Single swaps in a nanobody against a HicA family toxin

The target was a HicA family toxin from a Chloroflexota bacterium, the toxin half of a type II toxin-antitoxin system; the sequence used may be only one domain of it. The structures and effects described here all came from a prediction model, not from measurements, and real binding may differ.

Target sequence: MTLRSRYQRTLERIFARPTASDIRWAEVISLMRALDVEISEGSGSRVRFRRDTISAIVHRRHPRPVLSQPAVRTVANFFNDIGVSP

The binder was a nanobody of 120 residues, and both chains are numbered sequentially from their first residue.

Starting nanobody: QVKLQQSGGGLVQPGGSLRLSCAASESMLLVIEAGWYRQAPGNQRELVATITGNGRTSYADSVKGRFTISRDNAKNTVYLQMNNLEPGDTAVYYCNLKKLVDPEGLVDYWGQGTQVTVSS

This is the structural model for those sequences.
Amino acid sequence: MTLRSRYQRTLERIFARPTASDIRWAEVISLMRALDVEISEGSGSRVRFRRDTISAIVHRRHPRPVLSQPAVRTVANFFNDIGVSP
Amino acid sequence: QVKLQQSGGGLVQPGGSLRLSCAASESMLLVIEAGWYRQAPGNQRELVATITGNGRTSYADSVKGRFTISRDNAKNTVYLQMNNLEPGDTAVYYCNLKKLVDPEGLVDYWGQGTQVTVSS
């Protein structure tokens, strides 16, 4: 049996169809940091992810521990734009 | 630890072709970017070509249209096809893999280099 890394599992879930509703913010933040993605918080509930010239903004609603489905889709698109896929 | 075995270099006449190979000792899974760099004597190492995990390629202006990078994940190998070689392509070529490793994060692995000499 081949064990997949936590990063591979998180990537697969981010790209899954139908869109996952159980992806935790901690998992996404861990993956972004490991990929040297810049993470910053803007006004309101906005979180910005940036690598090189590519960025995306997602809304984070505390204290909810999971991403909304639109946020998951935005993160998937961001990964596609920077060349990262499962 | 990933080890990279390079092959395919050598001496070639101007206008000729070579194909460089870089075989990884481990899976290409989570290799988010692979690339070829080159270094001529007295110069800094320069980027030649990159390929991302989802297949996007990028090339230095000096090699566009002549060089093609590719990756074969089933064989854990990255290739650089070099056509219409010029004396200015003479250098040691290095392959690089950027792999996401738990818990370290992004780790760069480098091959030992392959000499390419273009001379009449």

The site on the target was mixed in character. One helix offered Arg6, Tyr7, Gln8 and Leu11, with Ser5 just before it. A second offered Leu31, Ala34 and Leu35, a greasy patch that ended at the acidic Asp36. A third stretch ran from Asn80 to Ile82 and into a loop from Gly83 to Pro86, where much of the exposed surface was backbone. Arg51 lay on a nearby strand.

The nanobody met this surface with all three of its variable loops. In CDR1, its Leu30 touched target Gln8 and its Ile32 touched target Leu35. In CDR2, Thr52, Gly53, Asn54 and Arg56 worked along the target's Asn80 to Gly83 stretch. In CDR3, Leu100 sat among target Tyr7, Ala34 and Leu35, Asp102 paired its charge with target Arg6, and Leu106 lay against target Leu35 and Asp36. This was the first working design, and each round made one swap in whichever design was then the best.

The first round made the swap Leu30Ala in CDR1. It was expected to hurt binding, and the working design stayed as it was. Alanine still touched target Gln8, but it is a much smaller side chain and probably covered less of it. Elsewhere, the binder's Asn54 lost a backbone hydrogen bond with target Gly83, and its Asp102 moved from target Tyr7 towards Ser5.

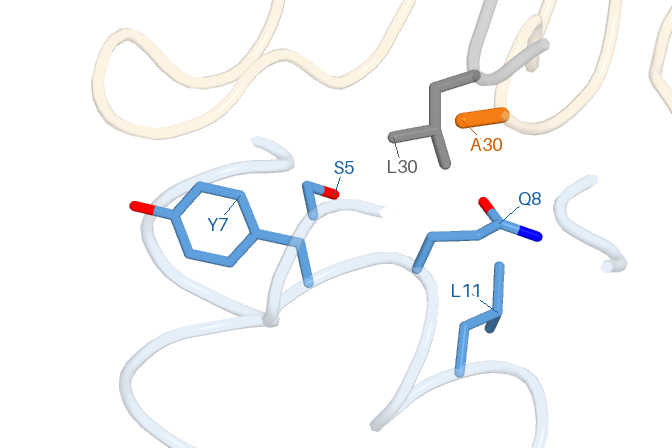
Leu30Ala, with the old side chain in gray, the new one in orange and target residues Ser5, Tyr7, Gln8 and Leu11 in blue. In every panel, a dashed line is a polar contact in that particular model; the discussion ignores those that don't recur across predictions.

The second round turned to CDR3 with Asp102Asn, which was predicted to weaken binding and was not kept. Aspartate had formed a salt bridge with target Arg6 while also touching target Tyr7. Asparagine is close in size but uncharged, and it kept only the contact with Tyr7. The lost hold on Arg6 is the likely reason.

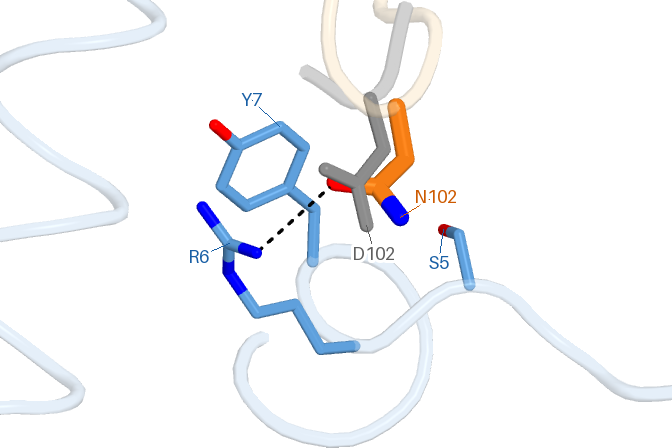
Asp102Asn, shown with target residues Ser5, Arg6 and Tyr7.

Asn54Thr, in CDR2, came next. It was predicted to leave binding about the same, so the working design did not change. The asparagine side chain had made a hydrogen bond to the backbone of target Asn80, and this was lost. The backbone hydrogen bond with target Gly83 and the contact against that glycine both remained, which may be why so little changed.

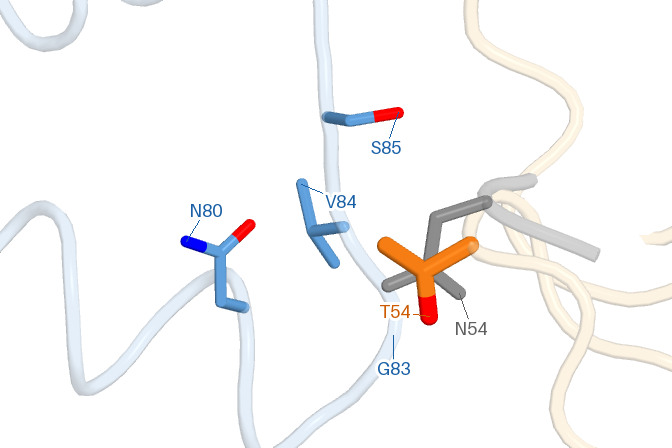
Asn54Thr, shown with target residues Asn80, Gly83, Val84 and Ser85.

At the same position, the fourth round made the swap Asn54Tyr. It was expected to hurt binding badly and was dropped. The model could no longer place the nanobody on the site with confidence, so there were no new contacts to read. Tyrosine is far bulkier than asparagine or threonine, and there was probably no room for it against this part of the target.

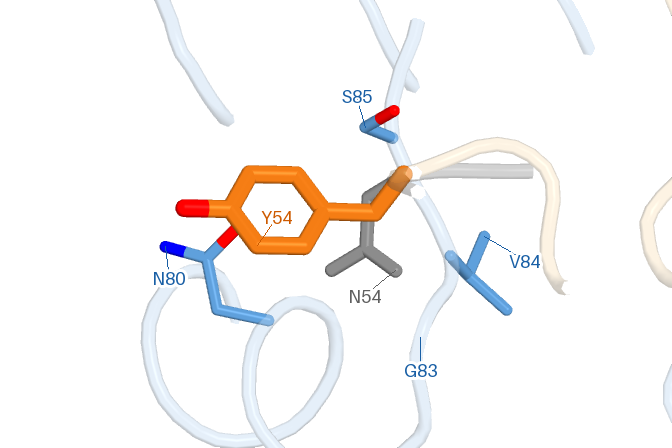
Asn54Tyr laid onto the earlier design's pose, with target residues Asn80, Gly83, Val84 and Ser85.

Asp102Gln returned to CDR3. It was predicted to weaken binding, and aspartate was kept. Glutamine is longer than asparagine but just as uncharged. It made only marginal contact with target Ser5 and Arg6 and lost Tyr7 altogether, so the salt bridge had gone with nothing of similar worth in its place.

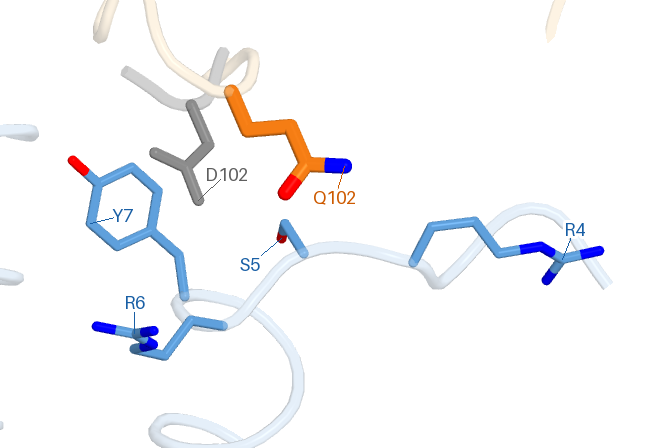
Asp102Gln, shown with target residues Arg4, Ser5, Arg6 and Tyr7.

The sixth round replaced a charged CDR2 residue with an aromatic one, Arg56Phe. No real change in binding was predicted, and the working design stood. The arginine had made hydrogen bonds to the backbone of target Asn80 and Asp81, whereas phenylalanine only grazed those two residues. That such a loss cost so little suggests that the arginine's bonds contributed little to begin with.

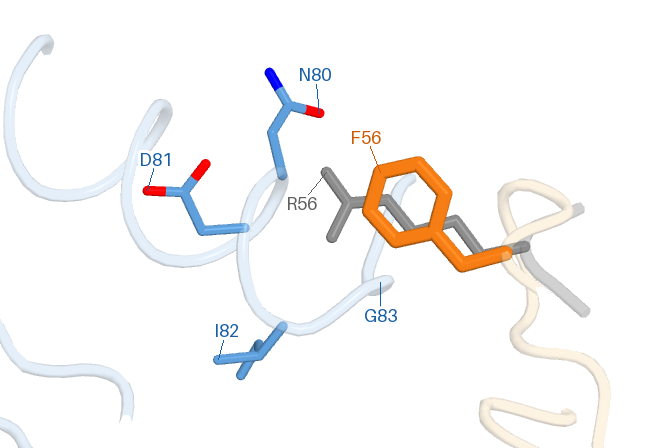
Arg56Phe, shown with target residues Asn80, Asp81, Ile82 and Gly83.

Leu106Val made a small trim near the end of CDR3. It was expected to hurt binding badly, and leucine stayed. In the working design this leucine lay against target Leu35 and Asp36; with valine, the model had no confident placement for the nanobody. Valine is also greasy but shorter, so it may have filled the space beside Leu35 poorly.

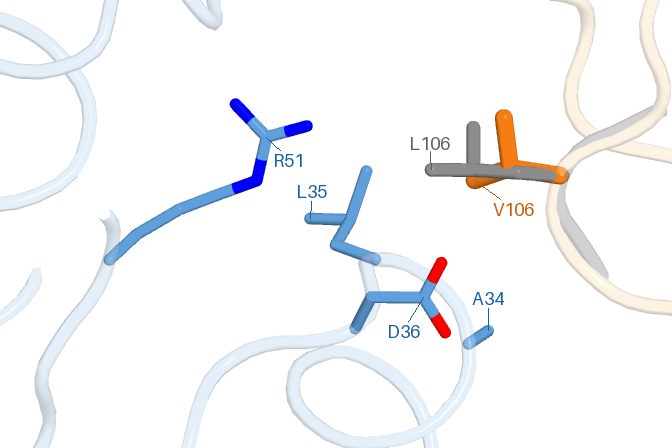
Leu106Val laid onto the earlier design's pose, with target residues Ala34, Leu35, Asp36 and Arg51.

One residue earlier in the loop, the eighth round made the swap Gly105Tyr. A severe loss of binding was predicted, and the swap was rejected. The glycine had only brushed target Ala34, yet with tyrosine the predicted placement fell apart. A large side chain probably did not fit so close to the target's helix.

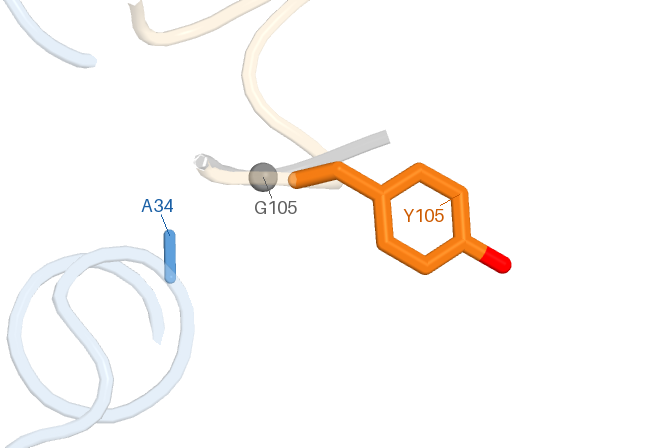
Gly105Tyr laid onto the earlier design's pose, with target residue Ala34.

Gly105Val put a smaller side chain at the same place. It too was expected to hurt binding badly, and glycine was kept. Again no reliable placement was found. Since valine is much smaller than tyrosine, the trouble may lie with having any sizeable side chain here at all.

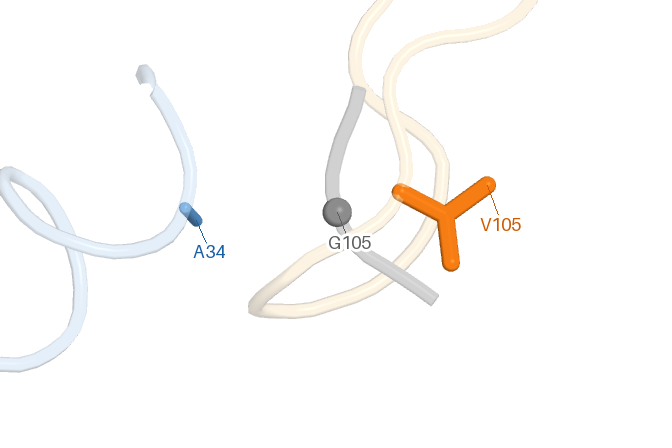
Gly105Val, shown with target residue Ala34.

Lys98Asn changed a residue at the start of CDR3. It was predicted to weaken binding severely, and lysine stayed. This lysine had no steady contact with the target, and the variant could not be placed with confidence, so the contacts do not explain the result.

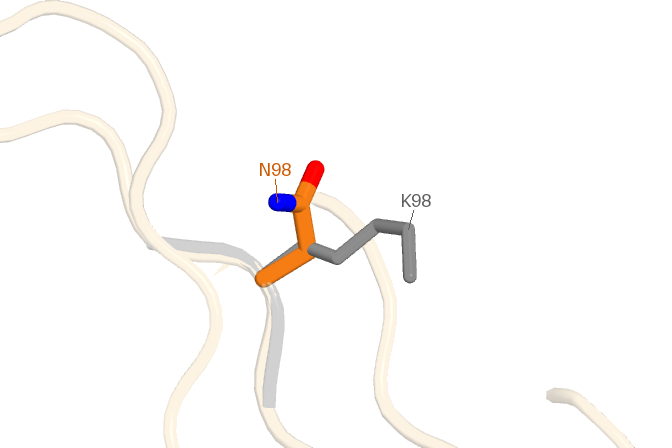
Lys98Asn laid onto the earlier design's pose, with no target residue close enough to be drawn.

The eleventh round made the swap Thr52Ile in CDR2. It was predicted to strengthen binding, and the variant became the new working design. Threonine had touched target Gly83; isoleucine touched both Gly83 and Ile82. A greasier side chain meeting a greasy neighbour is a plausible reason. The gain came despite losses nearby: Asn54 gave up its backbone hydrogen bond with target Gly83, and Arg56 its bond to the backbone of target Asn80.

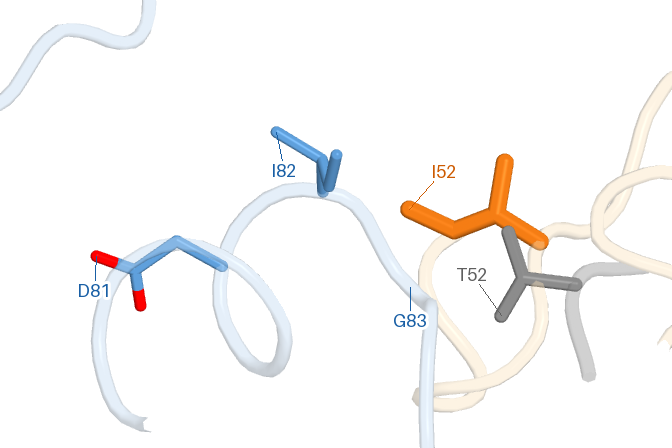
Thr52Ile, shown with target residues Asp81, Ile82 and Gly83.

With isoleucine 52 in place, Leu100Trp enlarged a central CDR3 residue. It was expected to hurt binding badly and was not carried forward. The leucine had sat against target Tyr7, Ala34 and Leu35, and with tryptophan the model lost its confident placement. The new side chain is greasy as well, so its size is the likelier problem.

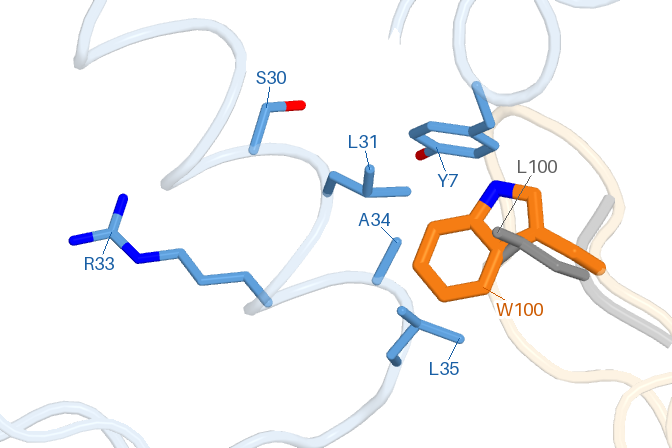
Leu100Trp laid onto the earlier design's pose, with target residues Tyr7, Ser30, Leu31, Arg33, Ala34 and Leu35.

Leu106Phe enlarged the other CDR3 leucine. It was predicted to weaken binding severely, and the working design was unchanged. Leucine 106 now shared a backbone hydrogen bond with target Ala34 and lay against target Leu35; with phenylalanine, no dependable placement remained. As shorter valine had also failed here, the space seems to suit leucine closely.

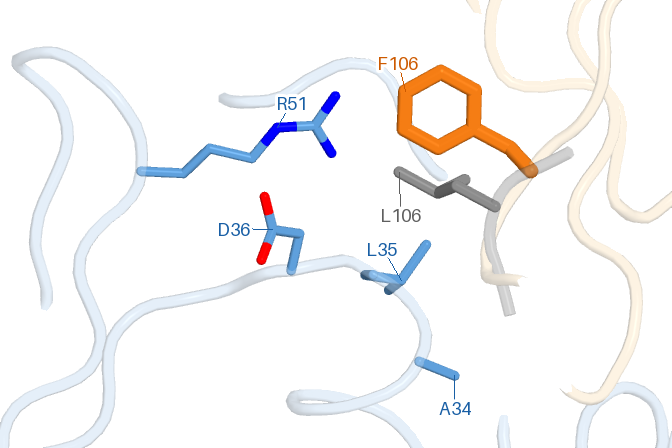
Leu106Phe, shown with target residues Ala34, Leu35, Asp36 and Arg51.

In CDR1, the fourteenth round made the swap Leu29Gln. It was expected to help binding and was carried forward alongside Thr52Ile. Both the old and the new side chain touched target Gln8, so the list of contacts shows no difference. One inference is that a polar side chain simply suits a polar partner better than leucine did.

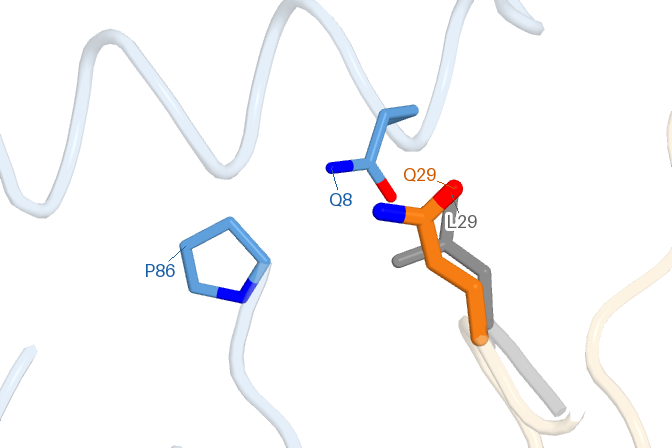
Leu29Gln, shown with target residues Gln8 and Pro86.

Asn54Thr was then made again, this time in the improved design. Now it was predicted to weaken binding, and asparagine stayed. Threonine kept both the hydrogen bond to the backbone of target Asn80 and the contact with Gly83, and the binder's Leu30 even gained a contact with target Gln8. The contacts therefore do not account for the loss.

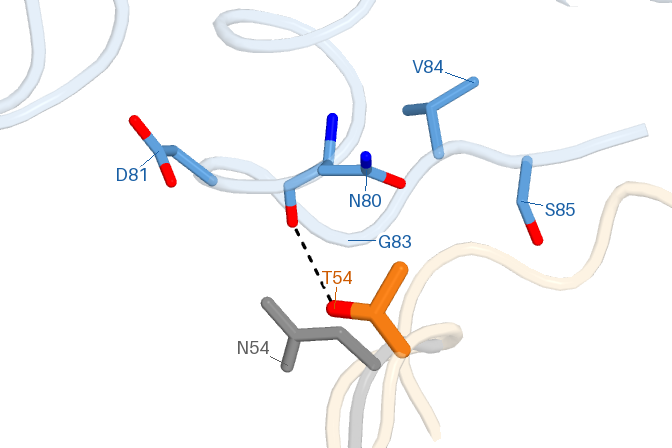
Asn54Thr in the later design, shown with target residues Asn80, Asp81, Gly83, Val84 and Ser85.

Asp102Tyr brought an aromatic residue to CDR3. It was predicted to strengthen binding and joined the working design. The salt bridge with target Arg6 was given up, but tyrosine lay against both Arg6 and Tyr7. Its broad aromatic ring probably made up for the lost charge, as the small amides had not. The binder's Pro103 also gained a hydrogen bond from its backbone to target Tyr7, and Leu30 touched Gln8, while Gly53 lost its backbone bond with Gly83.

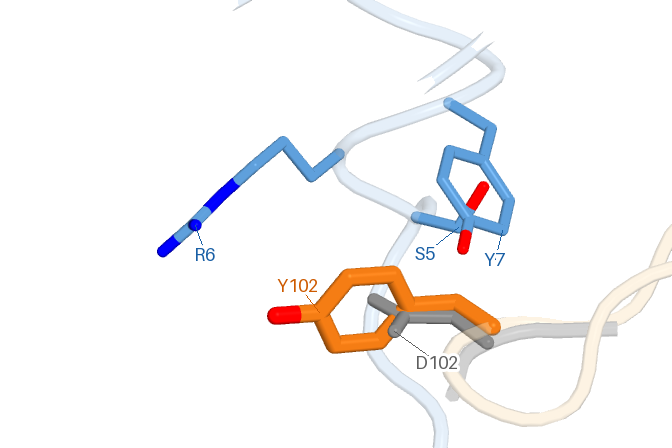
Asp102Tyr, shown with target residues Ser5, Arg6 and Tyr7.

Leu100Ser made the central CDR3 leucine small and polar. It was expected to hurt binding badly, and leucine was retained. The leucine's contacts with target Tyr7, Ala34 and Leu35 had no confident replacement. Serine is probably too small and too polar for this greasy patch.

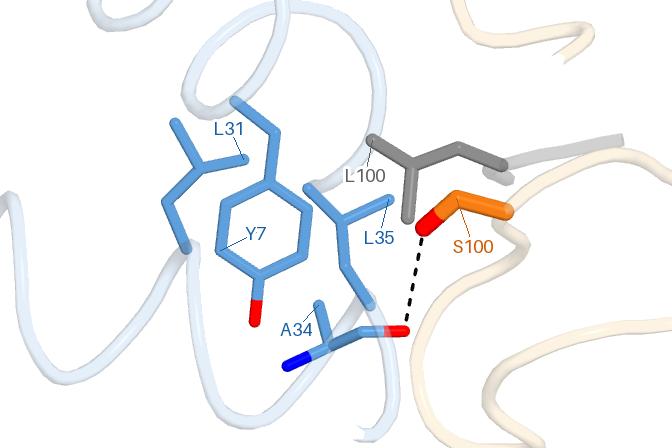
Leu100Ser, shown with target residues Tyr7, Leu31, Ala34 and Leu35.

That closed the series. The best design overall carried Leu29Gln, Thr52Ile and Asp102Tyr, and was predicted to bind far better than the starting nanobody.

Final nanobody: QVKLQQSGGGLVQPGGSLRLSCAASESMQLVIEAGWYRQAPGNQRELVATIIGNGRTSYADSVKGRFTISRDNAKNTVYLQMNNLEPGDTAVYYCNLKKLVYPEGLVDYWGQGTQVTVSS

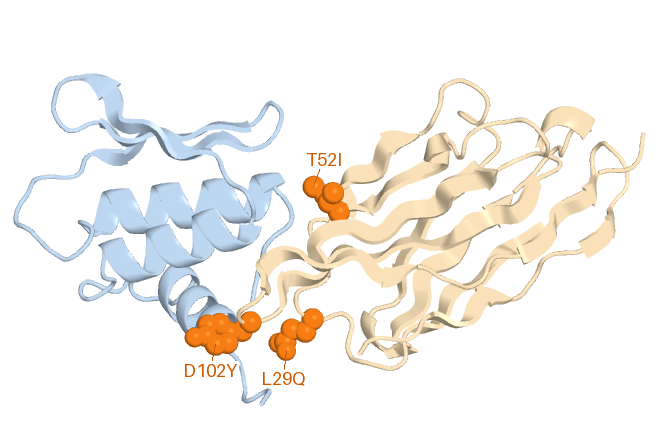
The whole final complex, with the target in pale blue, the nanobody in pale orange and the side chains that differ from the start as orange spheres.

Taken together, the predictions favor a binder that fills the target's greasy patch at Ala34 and Leu35 with leucines of exactly the right size. At position 100, both tryptophan and serine were expected to fail, and at 106 both valine and phenylalanine were. Glycine is favored at 105, where neither side chain tried was tolerated. Ile32, which touched Leu35 and Val84 in the final design, was never varied.

Against the target's Arg6 and Tyr7, position 102 wants a side chain that engages both. Tyrosine did so best, aspartate served through its charge, and asparagine and glutamine fell short, although tyrosine was tried only in the later design. Near Gln8, glutamine is favored over leucine at 29, and leucine over alanine at 30.

Along the Asn80 to Gly83 stretch, isoleucine is favored over threonine at 52. Asparagine is the safest choice at 54: tyrosine was expected to fail there, while threonine was neutral at first and harmful later. Position 56 appears more forgiving, at least in the starting design. Lys98 is best left alone, though the contacts do not say why. The main things to avoid are bulk at 54, 100 and 105, and any change of leucine at 106.